# Side-chain swaps in a nanobody against a C40 family peptidase

The target is a C40 family peptidase from Eubacteriales: MPYQWGASGPDKFDCSGFTQYVFKHSVGVSIPRVSREQANFGSAISMGNYAPGDLVYFDTDGDGTTNHVGIYVGNSKFIHCSGTQTNPNKVKVDNLTSSYWSKVLLGARRFV

The starting nanobody, numbered sequentially rather than by an antibody scheme: EVQLVESGGGLVQAGGSLRLSCVASGIIDDMLFQAWYRQPPGNERDWVATIFLDRTNYADSVKGRFTVSRDNAKNTLYLQMNSLEPEDTATYYCWDLGNNIWGQGTLVTVSS

Predicted starting complex, target first:
């Protein structure tokens, strides 16, 4: 029987499992499983100074803590798994400068 | 609708080379993370190589022998396979993370 990955890929992801998979398979770097721990890993990046491959992290619940992550891919865009109740494992590209994402963005980290 | 189509598989003698292609049909926004996987007969699907932005990474079993590359003008992902060994025999699949789609696969058979 073929092996299926759980929330960490490649068939199923949550947001932090998605970033973990990408960093492991793109640059061989293991990052923490939990989004709030990913947001404290590596080197802090000042707002607006993103480079492709930086982790971006968000507070989408408004409680002051990181609950969502993605990967900056250039041109103010980031890729992330933004699954909903009806669309789990949905990988999307969104824009950091959009009204929604700019309001919830907390910061960025660089691992390489 | 977006589809990935692999080609270039076939029968090759050990020590030989093959170049696989994966052509995306349709317009795929931000083809930023693509990978090759392979499924040996009767086994699980194994990761082979990844290209993310301009970075590449490889499974240990193929490092130094396989090279992944991408031609964005042609929407084509390549896998150059050199110094092929019988254990490289598998169906090879390309995968695009952004659209979460797989190709149909192309069979590579390496004879001793």
């Amino acid at each position: 029987m073929p092996y299926q990955w759980g929330a960490s890929g490649p068939d199923k992801f949550d947001c932090s499992g998605f970033t973990q998979y990408v960093f492991k398979h793109s640059v061989g770097v293991s990052i923490p499983r939990v989004s709030r721990e990913q947001a404290n890993f590596g080197s802090a990046i000042s707002m607006g100074n993103y480079a492709p491959g930086d982790l971006v992290y968000f507070d989408t619940d408004g409680d002051g803590t990181t609950n969502h992550v993605g990967i900056y891919v250039g041109n103010s865009k980031f890729i992330h798994c933004s699954g909903t109740q009806t669309n789990p494992n949905k990988v999307k590209v969104d824009n950091l400068t959009s009204s929604y994402w700019s309001k919830v963005l907390l910061g960025a980290r660089r691992f390489v | 609708e977006v589809q990935l189509v692999e080609s270039g598989g076939g029968l090759v003698q050990a020590g030989g080379s093959l170049r696989l292609s994966c052509v995306a049909s349709g317009i795929i926004d931000d083809m930023l993370f693509q990978a090759w996987y392979r499924q040996p007969p009767g086994n699980e699907r194994d990761w082979v190589a990844t290209i993310f932005l301009d970075r590449t990474n490889y499974a240990d079993s193929v490092k130094g022998r396989f090279t992944v590359s991408r031609d964005n003008a042609k929407n084509t992902l390549y896998l150059q396979m050199n110094s092929l060994e019988p254990e490289d025999t598998a169906t090879y699949y390309c995968w695009d993370l952004g659209n979460n789609i797989w190709g149909q696969g192309t069979l590579v058979t390496v004879s001793s």

Every structure here is predicted, and every verdict on binding is computed from those structures rather than measured.

## Design 1: F33->Y

With F33->Y in CDR1, the nanobody is predicted to bind the target more tightly. The starting sequence has no reliable placement on the target, whereas this one settles with Y33 against the target's helix residue V22. Tyrosine keeps the aromatic ring and adds a hydroxyl, which may suit a partly exposed site, though no hydrogen bond appears to explain the gain. This becomes the working design.

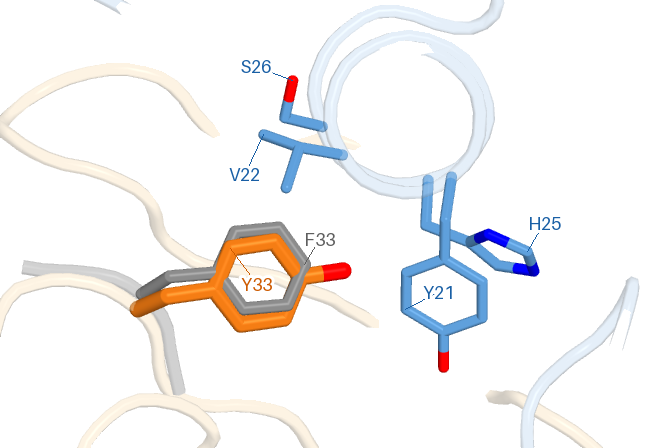
F33->Y near the target's Y21, V22, H25 and S26, with the old side chain gray, the new one orange and target residues blue. In every panel, a dashed line is a polar contact in that particular model; the text goes by what most predictions agree on, which may be fewer bonds.

## Design 2: T50->Y and N57->H

In the model, T50->Y with N57->H appears to compromise binding severely. Both original CDR2 residues lie against the target's H25, with T50 hydrogen-bonding to its backbone and N57 also reaching S26. The variant cannot be placed with confidence, perhaps because rings fit poorly where compact polar groups sat close to the helix. Neither swap is kept.

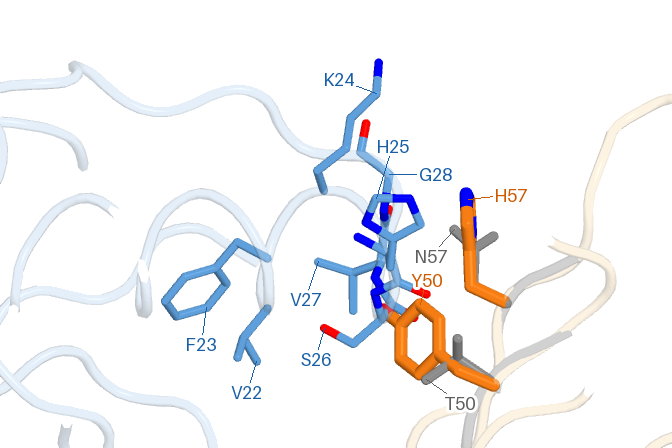
N57->H and T50->Y overlaid on the earlier pose, beside target residues V22 to G28.

## Design 3: D30->E and M31->R

The variant carrying D30->E and M31->R in CDR1 is predicted to bind about as well as the working design. E30 keeps the contact that D30 makes with the target's V93, and its longer side chain adds a salt bridge to the target's K77. Position 31 makes no lasting contact as either residue. A new salt bridge need not pay off, possibly because exposed charges are already well served by water. The working design is unchanged.

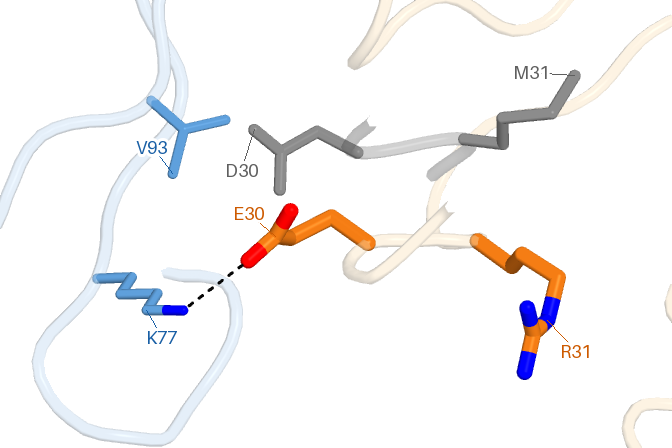
D30->E and M31->R with the target's K77 and V93.

## Design 4: D30->W and R55->K

Swapping D30->W and R55->K diminishes predicted binding. Beforehand, D30 rests on the target's V93 and R55, in CDR2, on its V27. Afterward the pose is uncertain. Tryptophan replaces a small acid with a bulky ring, while lysine keeps arginine's charge but lacks its flat tip. Either could be responsible, and both are dropped.

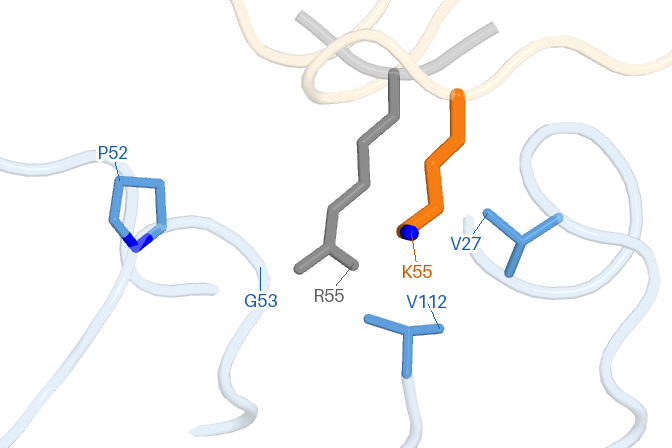
R55->K near the target's V27, P52, G53 and V112.

## Design 5: D30->I and N57->Y

With D30->I and N57->Y, the nanobody is expected to bind much more loosely. Isoleucine looks like a natural partner for the target's V93, which D30 touches, but no dependable pose emerges to show such a contact. Tyrosine may be too large for the place N57 occupies against the target's H25 and S26. The pair is discarded.

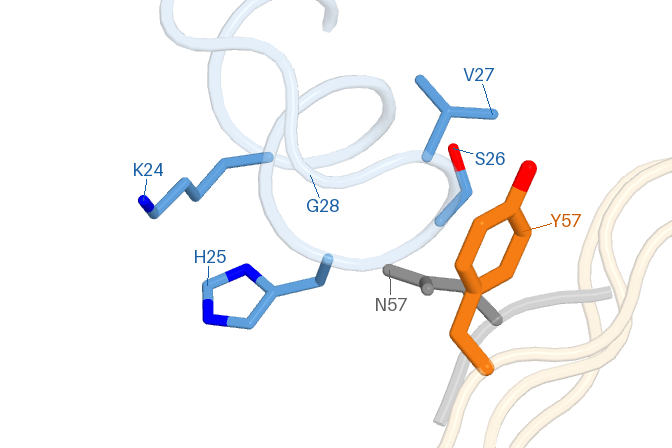
N57->Y beside target residues K24 to G28.

## Design 6: F52->M and N57->I

The CDR2 pair F52->M and N57->I appears to compromise modelled binding. F52 spans a largely hydrophobic patch of the target, from V22 and S26 on the helix to I71 and V73 on a strand. Methionine is hydrophobic too but offers no rigid face, and isoleucine removes the amide beside the target's H25 and S26. The placement becomes unreliable, and the working design stands.

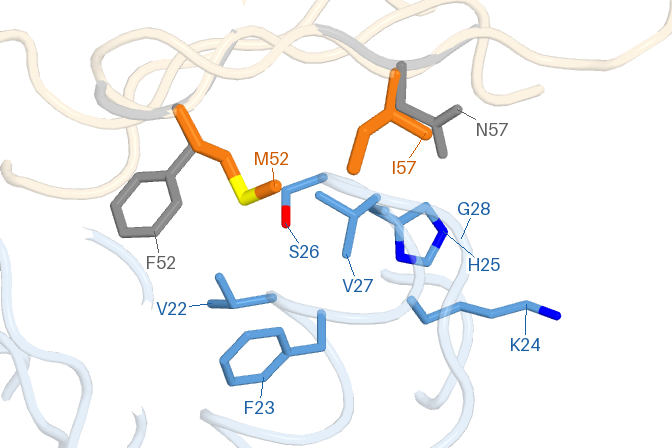
F52->M and N57->I superimposed on the earlier pose, with target residues V22 to G28.

## Design 7: L32->F, L53->F, R55->T and L97->I

The variant with L32->F, L53->F, R55->T and L97->I is a weaker binder by prediction. The originals span all three CDRs: L32 meets the target's V73, L53 its P52, R55 its V27 and L97 its F18. The leucine replacements remain hydrophobic but differ in shape, and threonine shortens the reach of position 55. With no trustworthy pose, the loss cannot be assigned to any one swap, and none is retained.

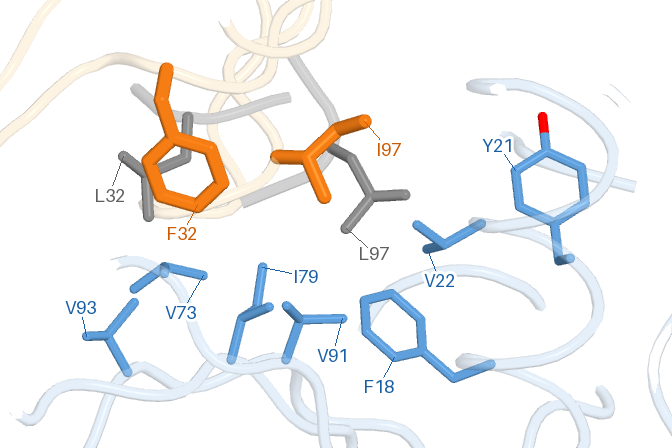
L97->I and L32->F among the target's F18, Y21, V22, V73, I79, V91 and V93.

## Design 8: R55->K and N57->A

Combining R55->K with N57->A sharply diminishes predicted binding. R55 and N57 together cover the target's H25 to V27, and without them the model finds no convincing arrangement. Alanine is unlikely to crowd anything, so position 57 may need asparagine's particular shape and polarity rather than mere smallness. Lysine also features in design 4, however, and may share the blame. Both swaps are left behind.

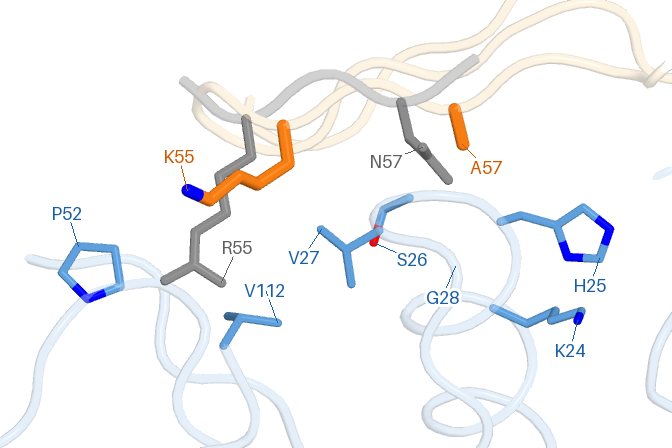
N57->A and R55->K with the target's K24 to G28, P52 and V112.

## Design 9: Q34->L and G98->R

With Q34->L and G98->R, the nanobody is predicted to bind far more tightly. In CDR3, G98 only grazes the target's V91, whereas R98 hydrogen-bonds to that residue's backbone and lies along V91, K92 and V93. Arginine suits an exposed strand, offering a long nonpolar stem and a tip that donates hydrogen bonds. Position 34 in CDR1 has no steady contact before or after, so R98 is the likelier source of the gain, although L34 could act indirectly.

CDR1 also shifts: Y33 trades the target's V22 for I79, while D30 leaves V93 and L32 leaves V73. Both swaps enter the working design.

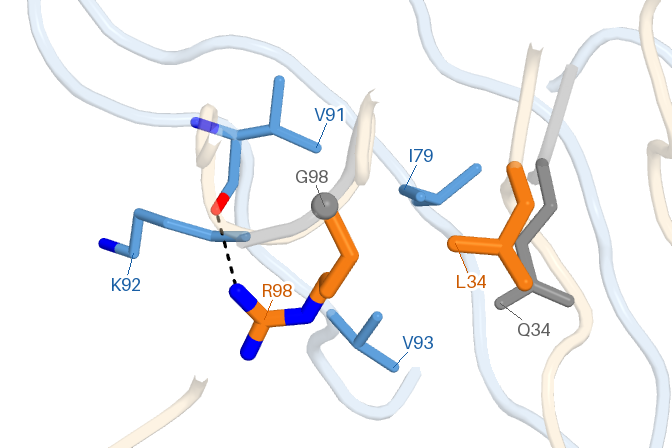
G98->R and Q34->L with the target's I79, V91, K92 and V93.

## Design 10: T50->Q and F52->L

In the model, T50->Q with F52->L appears to damage binding badly. T50 sits against the target's H25, and F52 now covers its V22, S26, I71 and I79. Leucine may fill that patch less completely than a ring, and glutamine may be too long beside the helix. No reliable pose remains, and the pair is set aside.

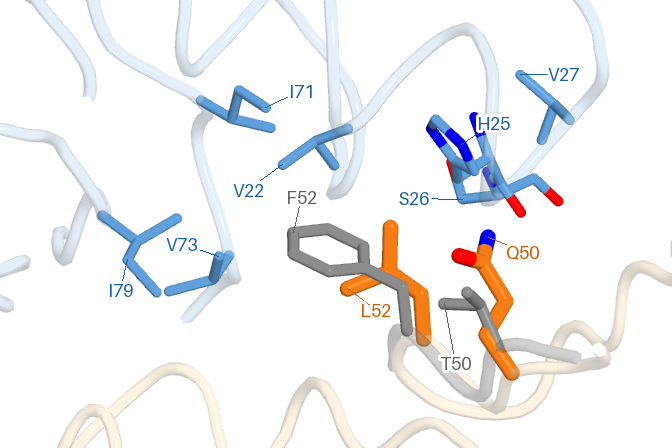
F52->L and T50->Q laid over the earlier pose, with the target's V22, H25, S26, V27, I71, V73 and I79.

## Design 11: Y33->F, L53->I, N57->D and R98->G

The variant carrying Y33->F, L53->I, N57->D and R98->G is a much weaker predicted binder. It undoes the tyrosine that meets the target's V73 and I79, and the arginine that lines V91 to V93. It also reshapes L53, which touches the target's P52 and V73, and puts a negative charge beside H25 and S26. The pose is unresolved and the cause ambiguous, so the working design stays.

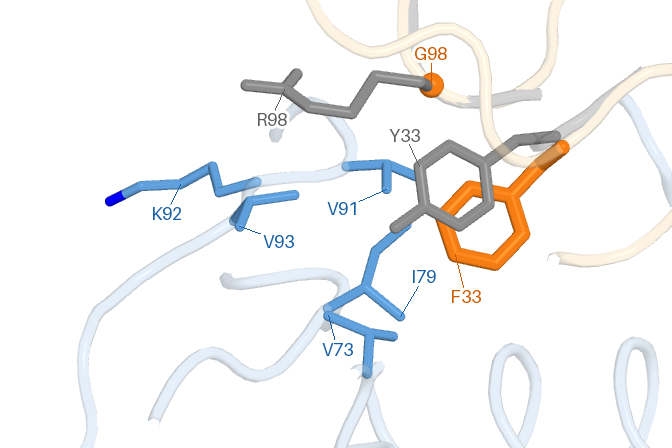
Y33->F and R98->G overlaid on the earlier pose, near the target's V73, I79, V91, K92 and V93.

## Design 12: F52->H and T56->D

Swapping F52->H and T56->D greatly diminishes computed binding. Histidine retains a ring, but a smaller, polar one that probably suits the target's V22, I71 and I79 less well. Aspartate adds charge at a CDR2 position that only brushes the target's S26. The variant has no dependable placement and is not carried forward.

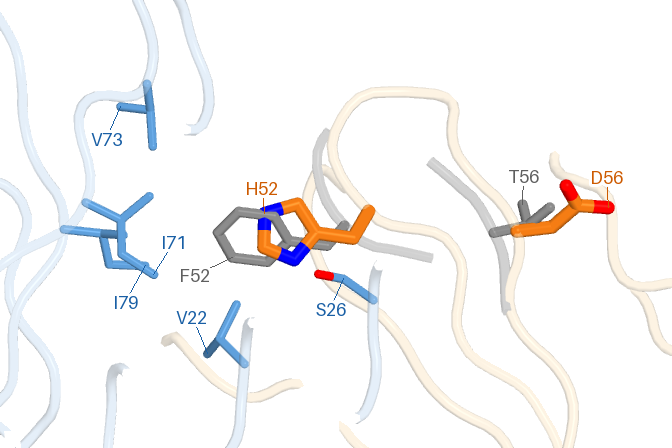
F52->H and T56->D superimposed on the earlier pose, with the target's V22, S26, I71, V73 and I79.

## Design 13: L32->Y and R98->Q

With L32->Y and R98->Q, the nanobody is predicted to bind more tightly. L32 has no steady contact, while Y32 reaches the target's V73 and V93. Q98 gives up the backbone hydrogen bond and only skims the target's V91 and V93. Elsewhere, Y33 gains the target's Y21 and V22, T50 gains S26, and both Y33 and F52 leave I79.

The new ring and closer helix contact plausibly outweigh the loss at position 98. Phenylalanine at 32 belonged to a weaker predicted binder, but the other swaps there prevent a fair comparison. This becomes the working design.

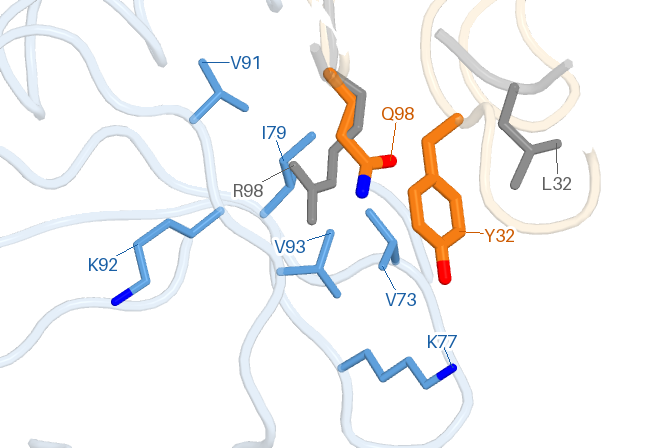
R98->Q and L32->Y with the target's V73, K77, I79, V91, K92 and V93.

## Design 14: F52->P and L97->R

Together, F52->P and L97->R appear to compromise modelled binding severely. Proline removes the ring covering the target's V22, S26, I71 and V73, and constrains the CDR2 backbone. Arginine brings charge to where L97 nestles among the target's F18, Y21 and V91. Either could disrupt hydrophobic contact, and the model cannot settle on a pose. Neither is kept.

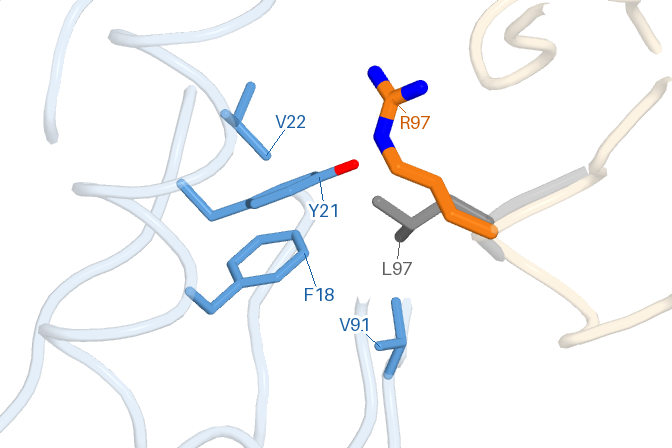
L97->R laid over the earlier pose, among the target's F18, Y21, V22 and V91.

## Design 15: D29->E, D30->E, R55->Y and Q98->R

The variant with D29->E, D30->E, R55->Y and Q98->R is a stronger predicted binder. Where R55 meets only the target's V27, Y55 spreads across S26, V27 and the loop residue V112. R98 rests against the target's V93, improving on the faint touch of Q98 without regaining the hydrogen bond. Position 29 stays out of steady contact, and E30 loses D30's slight contact with the target's K77. The contacts point to Y55 and R98, without separating their shares. All four swaps join the working design.

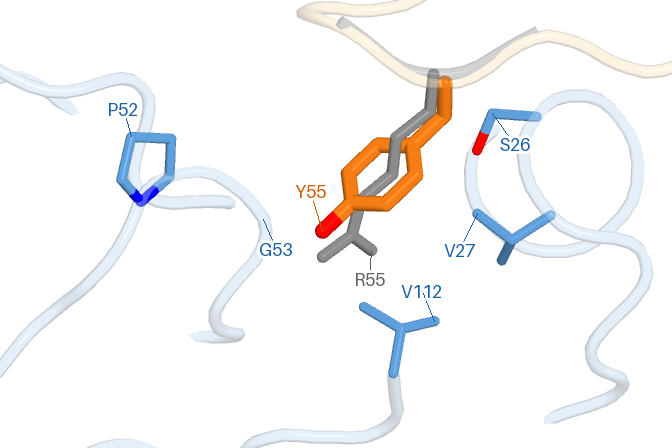
R55->Y with the target's S26, V27, P52, G53 and V112.

## Design 16: Y55->I

The single swap Y55->I greatly diminishes predicted binding. I55 keeps the target's V27 but loses S26 and V112, and the binder's T50 also loses S26. Because nothing else is swapped, this isolates position 55: hydrophobicity alone is not enough, and tyrosine's reach and broad ring probably matter. Y55 stays.

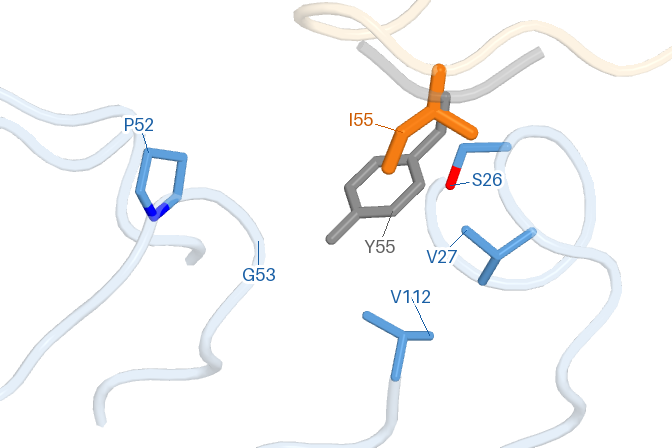
Y55->I with the target's S26, V27, P52, G53 and V112.

## The resulting nanobody

Design 15 is the best overall, with a confidently modelled interface and far stronger predicted binding than the start. It carries D29->E, D30->E, L32->Y, F33->Y, Q34->L, R55->Y and G98->R.

Its sequence is: EVQLVESGGGLVQAGGSLRLSCVASGIIEEMYYLAWYRQPPGNERDWVATIFLDYTNYADSVKGRFTVSRDNAKNTLYLQMNSLEPEDTATYYCWDLRNNIWGQGTLVTVSS

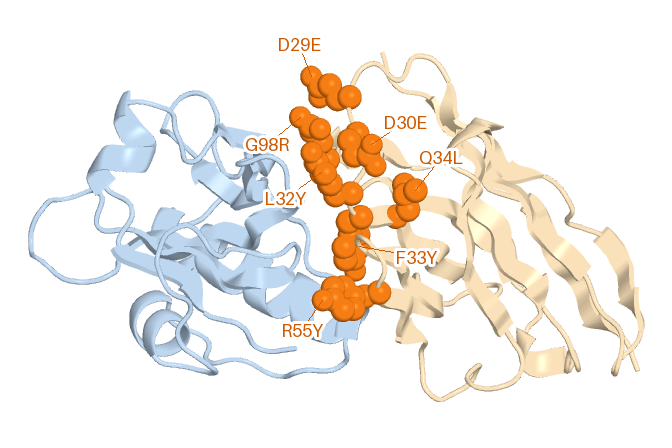
The whole final complex, with the target pale blue, the binder pale orange and side chains that differ from the start as orange spheres.

## What this target wants from a binder

The predictions favor aromatic side chains across the target's helix and neighboring strands. Single swaps support the binder's Y33, against the target's Y21 and V22, and Y55, across S26, V27 and V112. F52 bridges the helix to the target's I71 and V73, and Y32 covers V73 and V93.

They also favor keeping leucine at 53, by the target's P52 and V73, and at 97, among F18, Y21 and V91. Compact polar residues suit the target's H25 and S26: T50 lies against both, as does N57, which hydrogen-bonds to the backbone of K24 and H25. Arginine at 98 reaches the target's V93, though glutamine appears workable. The binder's unchanged Y37, W47 and W95 complete the interface, with framework Y37 hydrogen-bonding to the target's Y21, framework W47 meeting H25 and W95 in CDR3 resting on Y21.

The predictions argue most directly against isoleucine at 55 and phenylalanine at 33. Every design that replaces T50, F52, L53, N57 or L97 also fares worse, though always with other swaps present. Extra charge at 30 and 31 brings no evident benefit, even with a salt bridge, so the models favor broad side-chain contact over added charge at the rim.